Mutating a nanobody against a Lishizhenia N-acetyltransferase

The target is a RimJ/RimL family protein N-acetyltransferase from Lishizhenia.

Target sequence: MDYFNLSTARLNLRPMEKEDVNSWAEFFENNNSLHFLGIEACKTHKEMAEEWIEKQFPRYENENLGLLASIDKATGDIVGVCGIIPREINGKKEYELAYSVKPKYWQKGYASEMTACVKAYAQEKLDIDRIISIIHVDNHPSKKVAQKNGMESTEQTTYLNMPVEVFALGLK

Starting nanobody, numbered sequentially along the chain: QVQLVESGGALVQPGGSLRLSCAASGFGRKIIFMRWYRQAPGKEREWVAGMFVRRGRTSYEDSVKGRFTISRDDARNTVYLQMNSLKPEDTAVYYCNVFSYRRYWGQGTQVTVSS

A model of the two together, with the target as the first chain:
């Protein structure tokens, strides 16, 4: 199982590429969930997309992990992103299952499909105690995705100046 | 100009060995990982082995584990696939794949395992 070559029934997951910027910028258009992500409003959609993509390359190189582009097999379009992000949270190393779907693909089961795939990789190939997802307390759709993956809320805290719940799933 | 040149494909008897090479040149940015894929006639291209350049971590498809070894010559920017205990089902065109902020593919090299 190769992290950079995962697939589902409808999706191929691959590394994000510099040329993905225009397609990924669509995530920020007409998206009423951006405030759940702590995104600063002073940047253009293209600038935000570039930053997301550029952040992944060190993660790929240094951690062999990071966000993957989720590609619809039928159209070749980027539906969203999903991956494992190594993070330091309150002085502790954590592994975040992170996911975001473009608004035009909402309510079609894609978030659950891509997260189930990445979770299965983590269970089989990563030698770590748990994975987490950091979710704004009011982001109910994202919480449902975490719950469908068997994750449970373990604490409520502040992250990026936002009230969040930390969902976790033990892998041992 | 980015170039990936595979070589080393040949006709070999079952149980034999072969070493494939992929020479990478013209990359203006770091190569993050290098992989081998293969495609048998009438089948989809499948992943065989991969290597992360910086940390040297390797991974293999289950059917080739213990028989194939991926390695790299840093000085020559070349990745190798050492293939031992070859079987007729290993017959395919083998492709080099490189990630350097986007994906690059070679033209492939033919491996045929036949008595």

Every structure here is a model, and every verdict on binding is computed from it rather than measured.

The first candidate changes the binder's Phe52 to Tyr in CDR2, where the ring rests against the target's Phe4 and Asn64. Computed binding goes down. The model cannot place this nanobody reliably, so any explanation is tentative, but the added hydroxyl may be hard to accommodate.

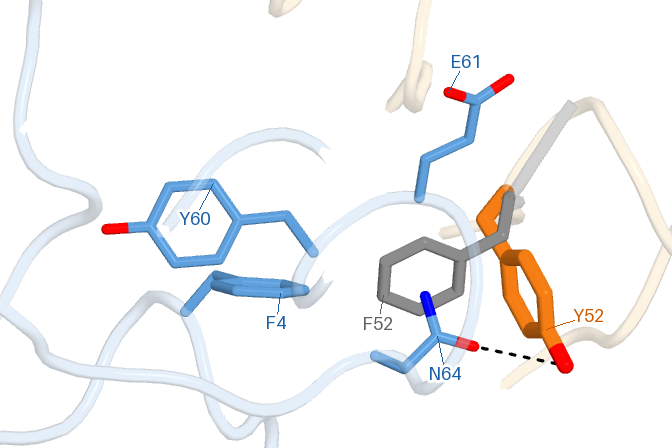
Phe52 to Tyr near the target's Phe4 and Asn64, with the old side chain in gray, the new one in orange and target residues in blue. Only one of the repeated predictions is pictured each time, with dashes for its possible hydrogen bonds; a bond that most other predictions lack is treated as absent in the text.

Another candidate takes the same Phe52 to Met. The modelled interface improves, and this becomes the template, the design on which further mutations are made. Methionine keeps the contact with the target's Asn64 and trades Phe4 for Glu61. A flexible, nonpolar chain may fit here more easily than a rigid ring.

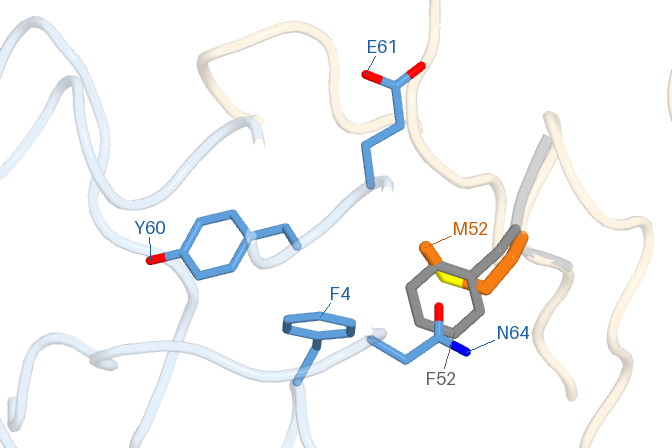
Phe52 to Met, with the target's Phe4, Tyr60, Glu61 and Asn64.

In CDR3, the binder's Phe99 lies against the target's Pro15, Phe57 and Tyr60. Changing Phe99 to Ser is strongly disfavored by the calculation, and no dependable pose emerges. A small polar side chain probably leaves this cluster of rings without its hydrophobic partner.

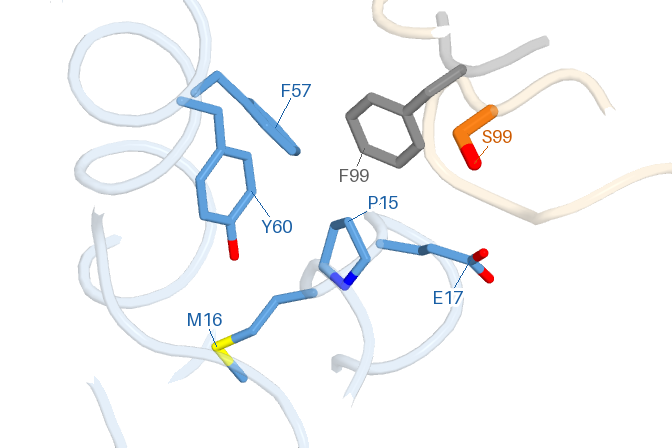
Phe99 to Ser, with the target's Pro15, Phe57 and Tyr60.

Arg102 to Tyr alters a CDR3 residue that touches the target's Glu17 and forms a salt bridge with Glu19. Computed binding falls. Tyrosine lies against Lys18 and Glu19, but the salt bridge is gone, as is the hydrogen bond from the binder's Arg103 to the target's Glu17. A positive charge seems better suited to these acidic neighbors.

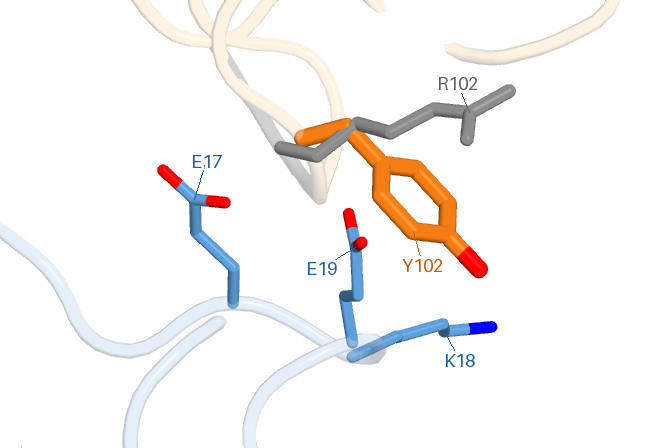
Arg102 to Tyr beside the target's Glu17, Lys18 and Glu19.

Over in CDR1, Phe33 contacts the target's Phe4 and Pro15. With Phe33 to Asn, the modelled interface deteriorates sharply and the nanobody's position becomes uncertain. A short polar amide is likely a poor match for such nonpolar partners.

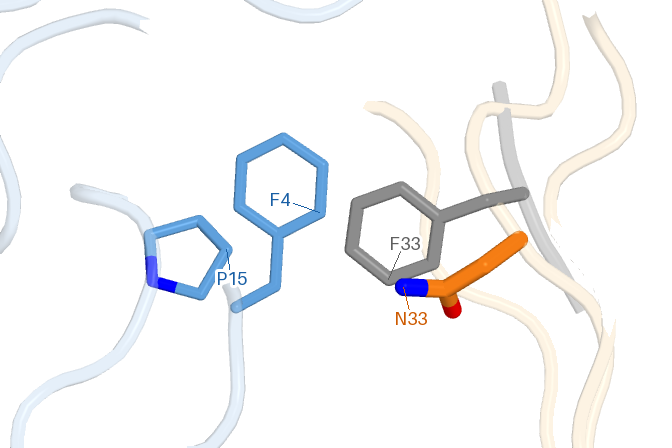
Phe33 to Asn, with the target's Phe4 and Pro15.

The next candidate combines Arg29 to Leu, Phe99 to Pro and Arg103 to Asp. Arg29, in CDR1, sits near the target's like-charged Lys18, and Phe99 meets the ring cluster. Arg103, in CDR3, leans on the target's Arg14 and forms a salt bridge with Glu17. Computed binding drops steeply, with no trustworthy pose. Losing Phe99 is a plausible cause given the serine result, but the mutations cannot be judged separately.

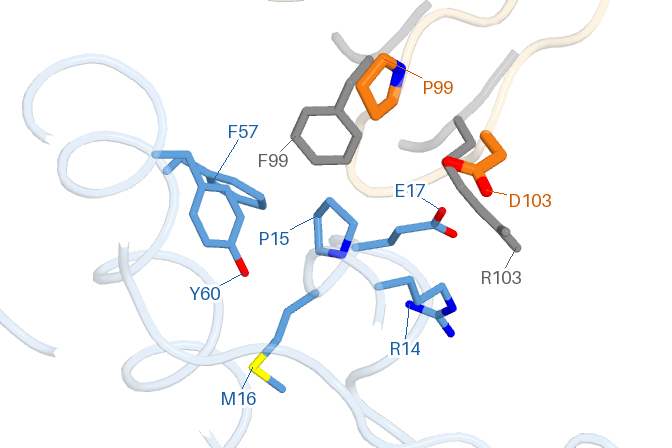
Phe99 to Pro and Arg103 to Asp, laid onto the template's pose, with the target's Arg14, Pro15, Glu17, Phe57 and Tyr60.

Arg103 to Leu, made alone, replaces that same residue between the target's Arg14 and Glu17. The calculation favors it, and it becomes the template. Leucine nestles against Arg14 and Pro15 and keeps the backbone hydrogen bond to Glu17. Nonpolar packing and relief from charge repulsion apparently outweigh the loss of salt bridges, both here and between the binder's Arg102 and the target's Glu19.

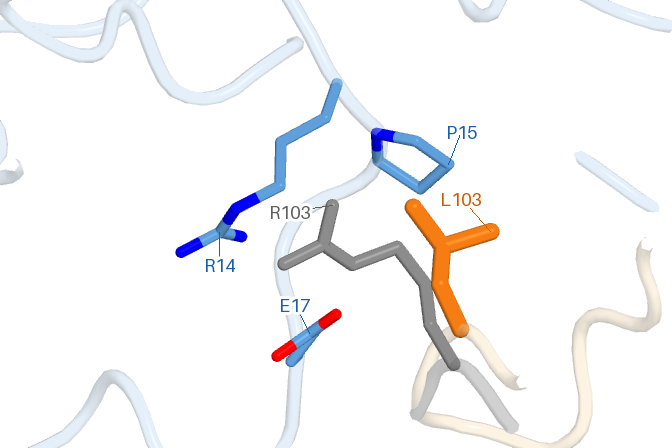
Arg103 to Leu, with the target's Arg14, Pro15 and Glu17.

Phe33 to Leu returns to the binder's ring beside the target's Phe4 and Pro15. Computed binding goes down a long way. Leucine reaches Phe4 but not Pro15, while the binder's Arg55 settles against the target's Asn62. Being hydrophobic is apparently not enough, and the shorter, branched shape may fill the space poorly.

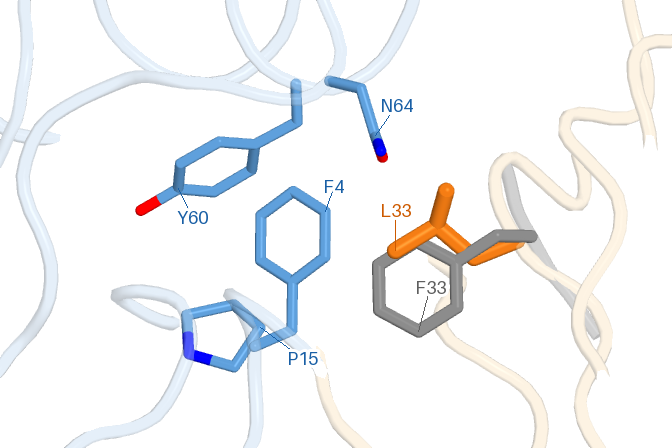
Phe33 to Leu, with the target's Phe4, Pro15, Tyr60 and Asn64.

Arg29 to Asp, Lys30 to Arg and Arg55 to Lys arrive together. In the template, Arg29 is near the target's Lys18, Lys30 forms a salt bridge with the target's Glu61, and Arg55 in CDR2 only grazes Asn62. The modelled interface improves, and all three are carried forward. Arg30 keeps the salt bridge, while Asp29 and Lys55 make little contact.

Elsewhere, the binder's Arg102 regains its salt bridge, and the binder's own Glu61 hydrogen bonds to the backbone of the target's Met1. Some packing by the binder's Arg35 and Met52 is lost. Removing the repulsion near Lys18 may help, though no single mutation can be credited.

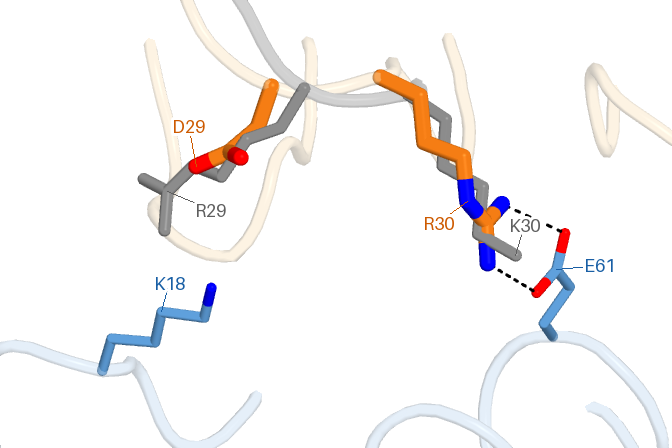
Arg29 to Asp and Lys30 to Arg, with the target's Lys18 and Glu61.

Arg54 to Lys changes a CDR2 residue lying against the target's Glu61. This is disfavored by the calculation. Lysine keeps the contact and a few others appear elsewhere, but the binder's Arg30 loses its salt bridge to that glutamate. Arginine's broader tip may support the local arrangement better.

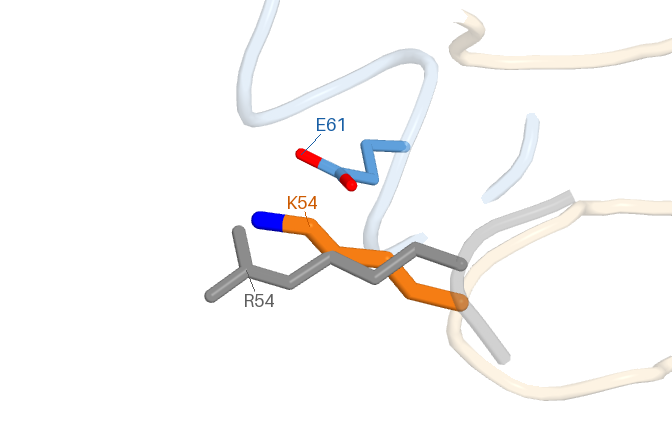
Arg54 to Lys beside the target's Glu61.

The binder's Tyr101, in CDR3, rests on the target's Lys18 and Phe57 and makes a backbone-to-backbone hydrogen bond with Lys18. With Tyr101 to Gly, computed binding goes down. The hydrogen bond survives, and the binder's Ile32 now meets Phe57, but this probably cannot replace the missing ring. Glycine may also loosen the loop.

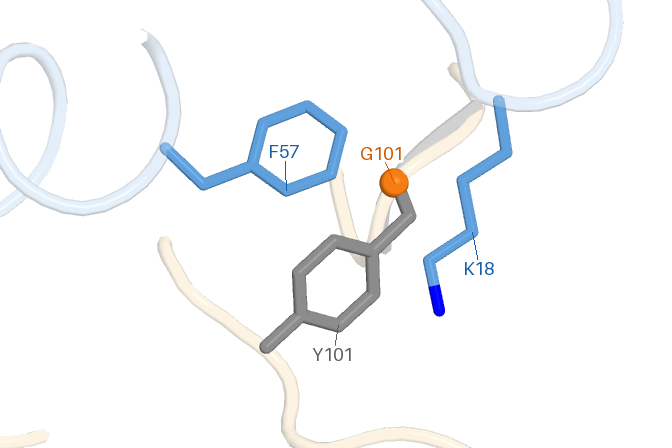
Tyr101 to Gly, with the target's Lys18 and Phe57.

Leu103 to Ser swaps the binder side chain that covers the target's Arg14 and Pro15. The modelled interface deteriorates badly. Only the backbone hydrogen bond to Glu17 remains, which suggests that leucine contributes real packing beyond simply removing a charge.

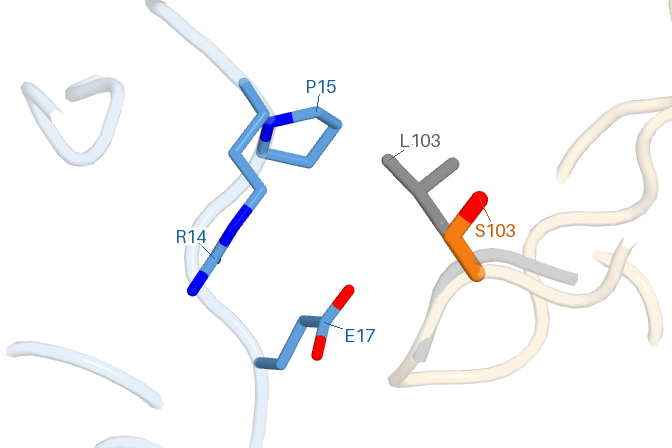
Leu103 to Ser, with the target's Arg14, Pro15 and Glu17.

Another candidate joins Arg54 to Lys, Tyr101 to Gly and Leu103 to Ser, at the positions facing the target's Glu61, Lys18 and Arg14, respectively. The calculation strongly disfavors it. Lys54 gains a hydrogen bond to the target's Asn62, and Asp29 a salt bridge to Lys18. However, both CDR3 positions lose their packing, and the binder's framework Tyr37 lets go of the target's Asp2 and Asn5. The new polar contacts seem unable to make up the difference.

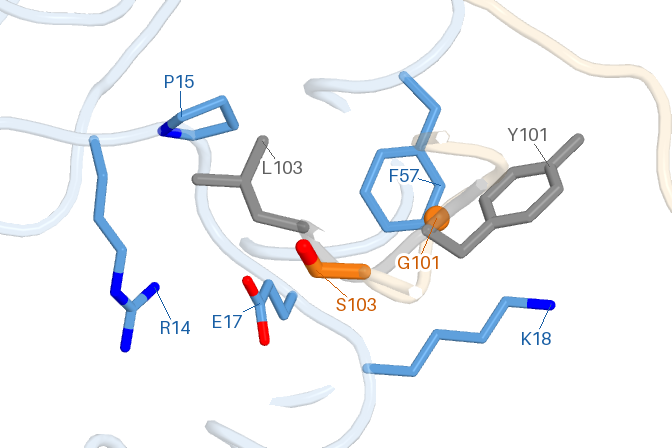
Tyr101 to Gly and Leu103 to Ser, with the target's Arg14, Pro15, Glu17, Lys18 and Phe57.

Arg57 to Lys alters a CDR2 residue that just brushes the target's Asn62 and Asn64. Computed binding is essentially unchanged, and the template stays. Lysine only skims Asn64, as might be expected of a conservative swap at the edge of the interface.

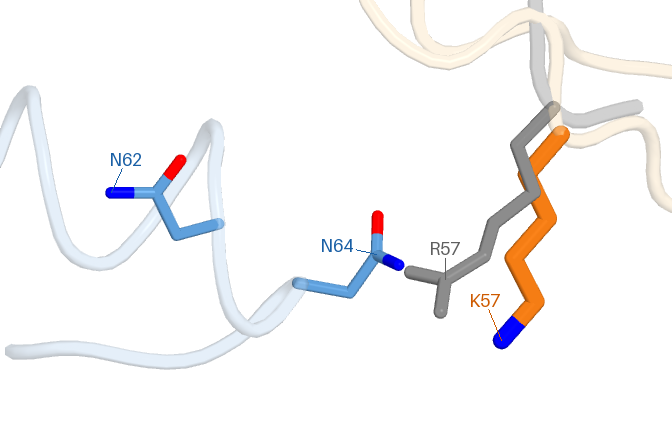
Arg57 to Lys near the target's Asn62 and Asn64.

In the current template, the binder's Phe33 contacts just the target's Phe4. Phe33 to Trp leaves the modelled interface about as good as before, and is not adopted. The larger ring meets Pro15 instead, and the binder's Asp29 gains a salt bridge to Lys18. Lost contacts from the binder's Arg54 and Glu61 may offset those gains.

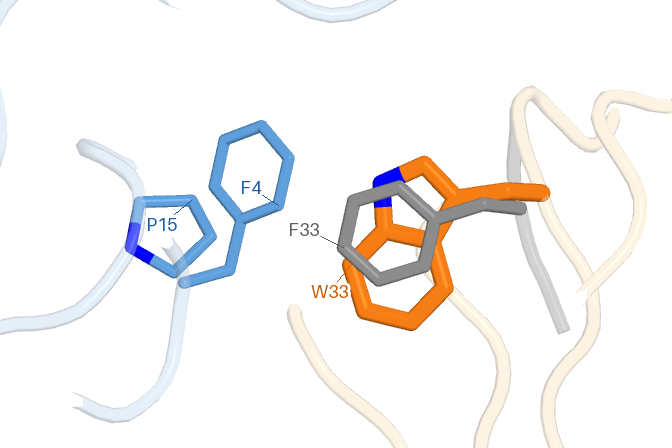
Phe33 to Trp, with the target's Phe4 and Pro15.

Phe33 to Met puts a flexible chain in place of the same ring. Computed binding holds steady, and the template keeps Phe33. Methionine touches the target's Phe4, and the binder's Trp47 picks up Met1. Leucine also touched only Phe4, on an earlier template, so contacts do not explain the difference. Methionine's reach and flexibility might.

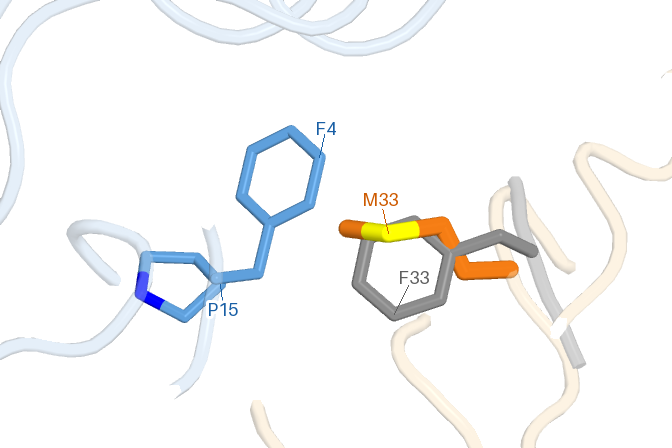
Phe33 to Met, with the target's Phe4 and Pro15.

Phe33 to Val, Arg35 to Tyr and Arg54 to Lys together alter the binder's contact with the target's Phe4, its CDR1 salt bridge to Asp2 and its packing against Glu61. Computed binding plunges, and the model finds no convincing placement. A short branched residue at 33 and the removal of a charge pair could both contribute, and Lys54 was already disfavored alone.

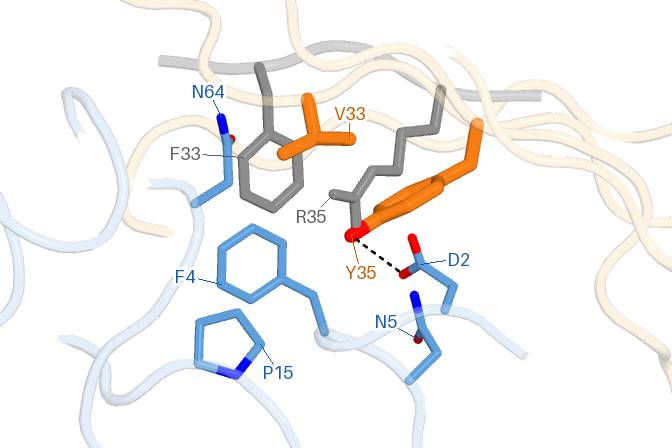
Phe33 to Val and Arg35 to Tyr, with the target's Asp2, Phe4, Asn5, Pro15 and Asn64.

The best design carries Arg29 to Asp, Lys30 to Arg, Phe52 to Met, Arg55 to Lys and Arg103 to Leu. Its computed binding is far better than that of the starting nanobody, and its interface is modelled with confidence.

Final sequence: QVQLVESGGALVQPGGSLRLSCAASGFGDRIIFMRWYRQAPGKEREWVAGMMVRKGRTSYEDSVKGRFTISRDDARNTVYLQMNSLKPEDTAVYYCNVFSYRLYWGQGTQVTVSS

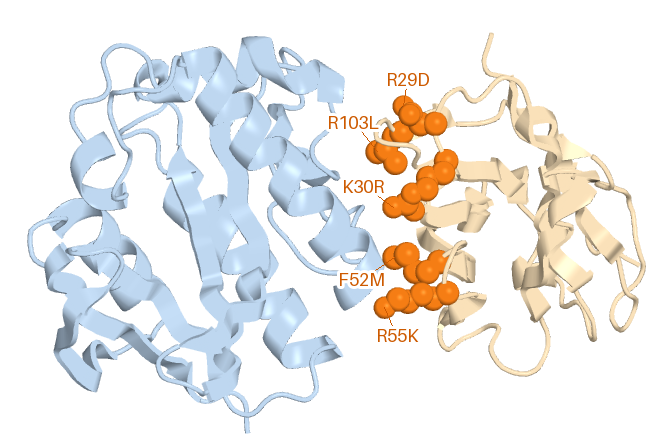
The final complex, with the target in pale blue, the binder in pale orange and the side chains that differ from the start as orange spheres.

Against this target, the predictions favor a binder with substantial nonpolar side chains in CDR3: Phe99 against the target's Pro15, Phe57 and Tyr60, Tyr101 against Lys18 and Phe57, and Leu103 over Arg14 and Pro15. Binder position 33, by the target's Phe4, accepts Phe, Trp or Met, while position 52 does best with Met among the residues tried.

Around that core, the favored design meets acidic target residues with arginines: Arg30 and Arg54 at Glu61, Arg102 at Glu19 and Arg35 at Asp2, though positions 30 and 35 were never changed alone. The predictions argue against small or polar replacements at binder positions 33, 99, 101 and 103, Leu at 33, Tyr at 52 or 102, and Lys at 54. They also suggest keeping positive charge away from the target's Arg14 and, less certainly, Lys18.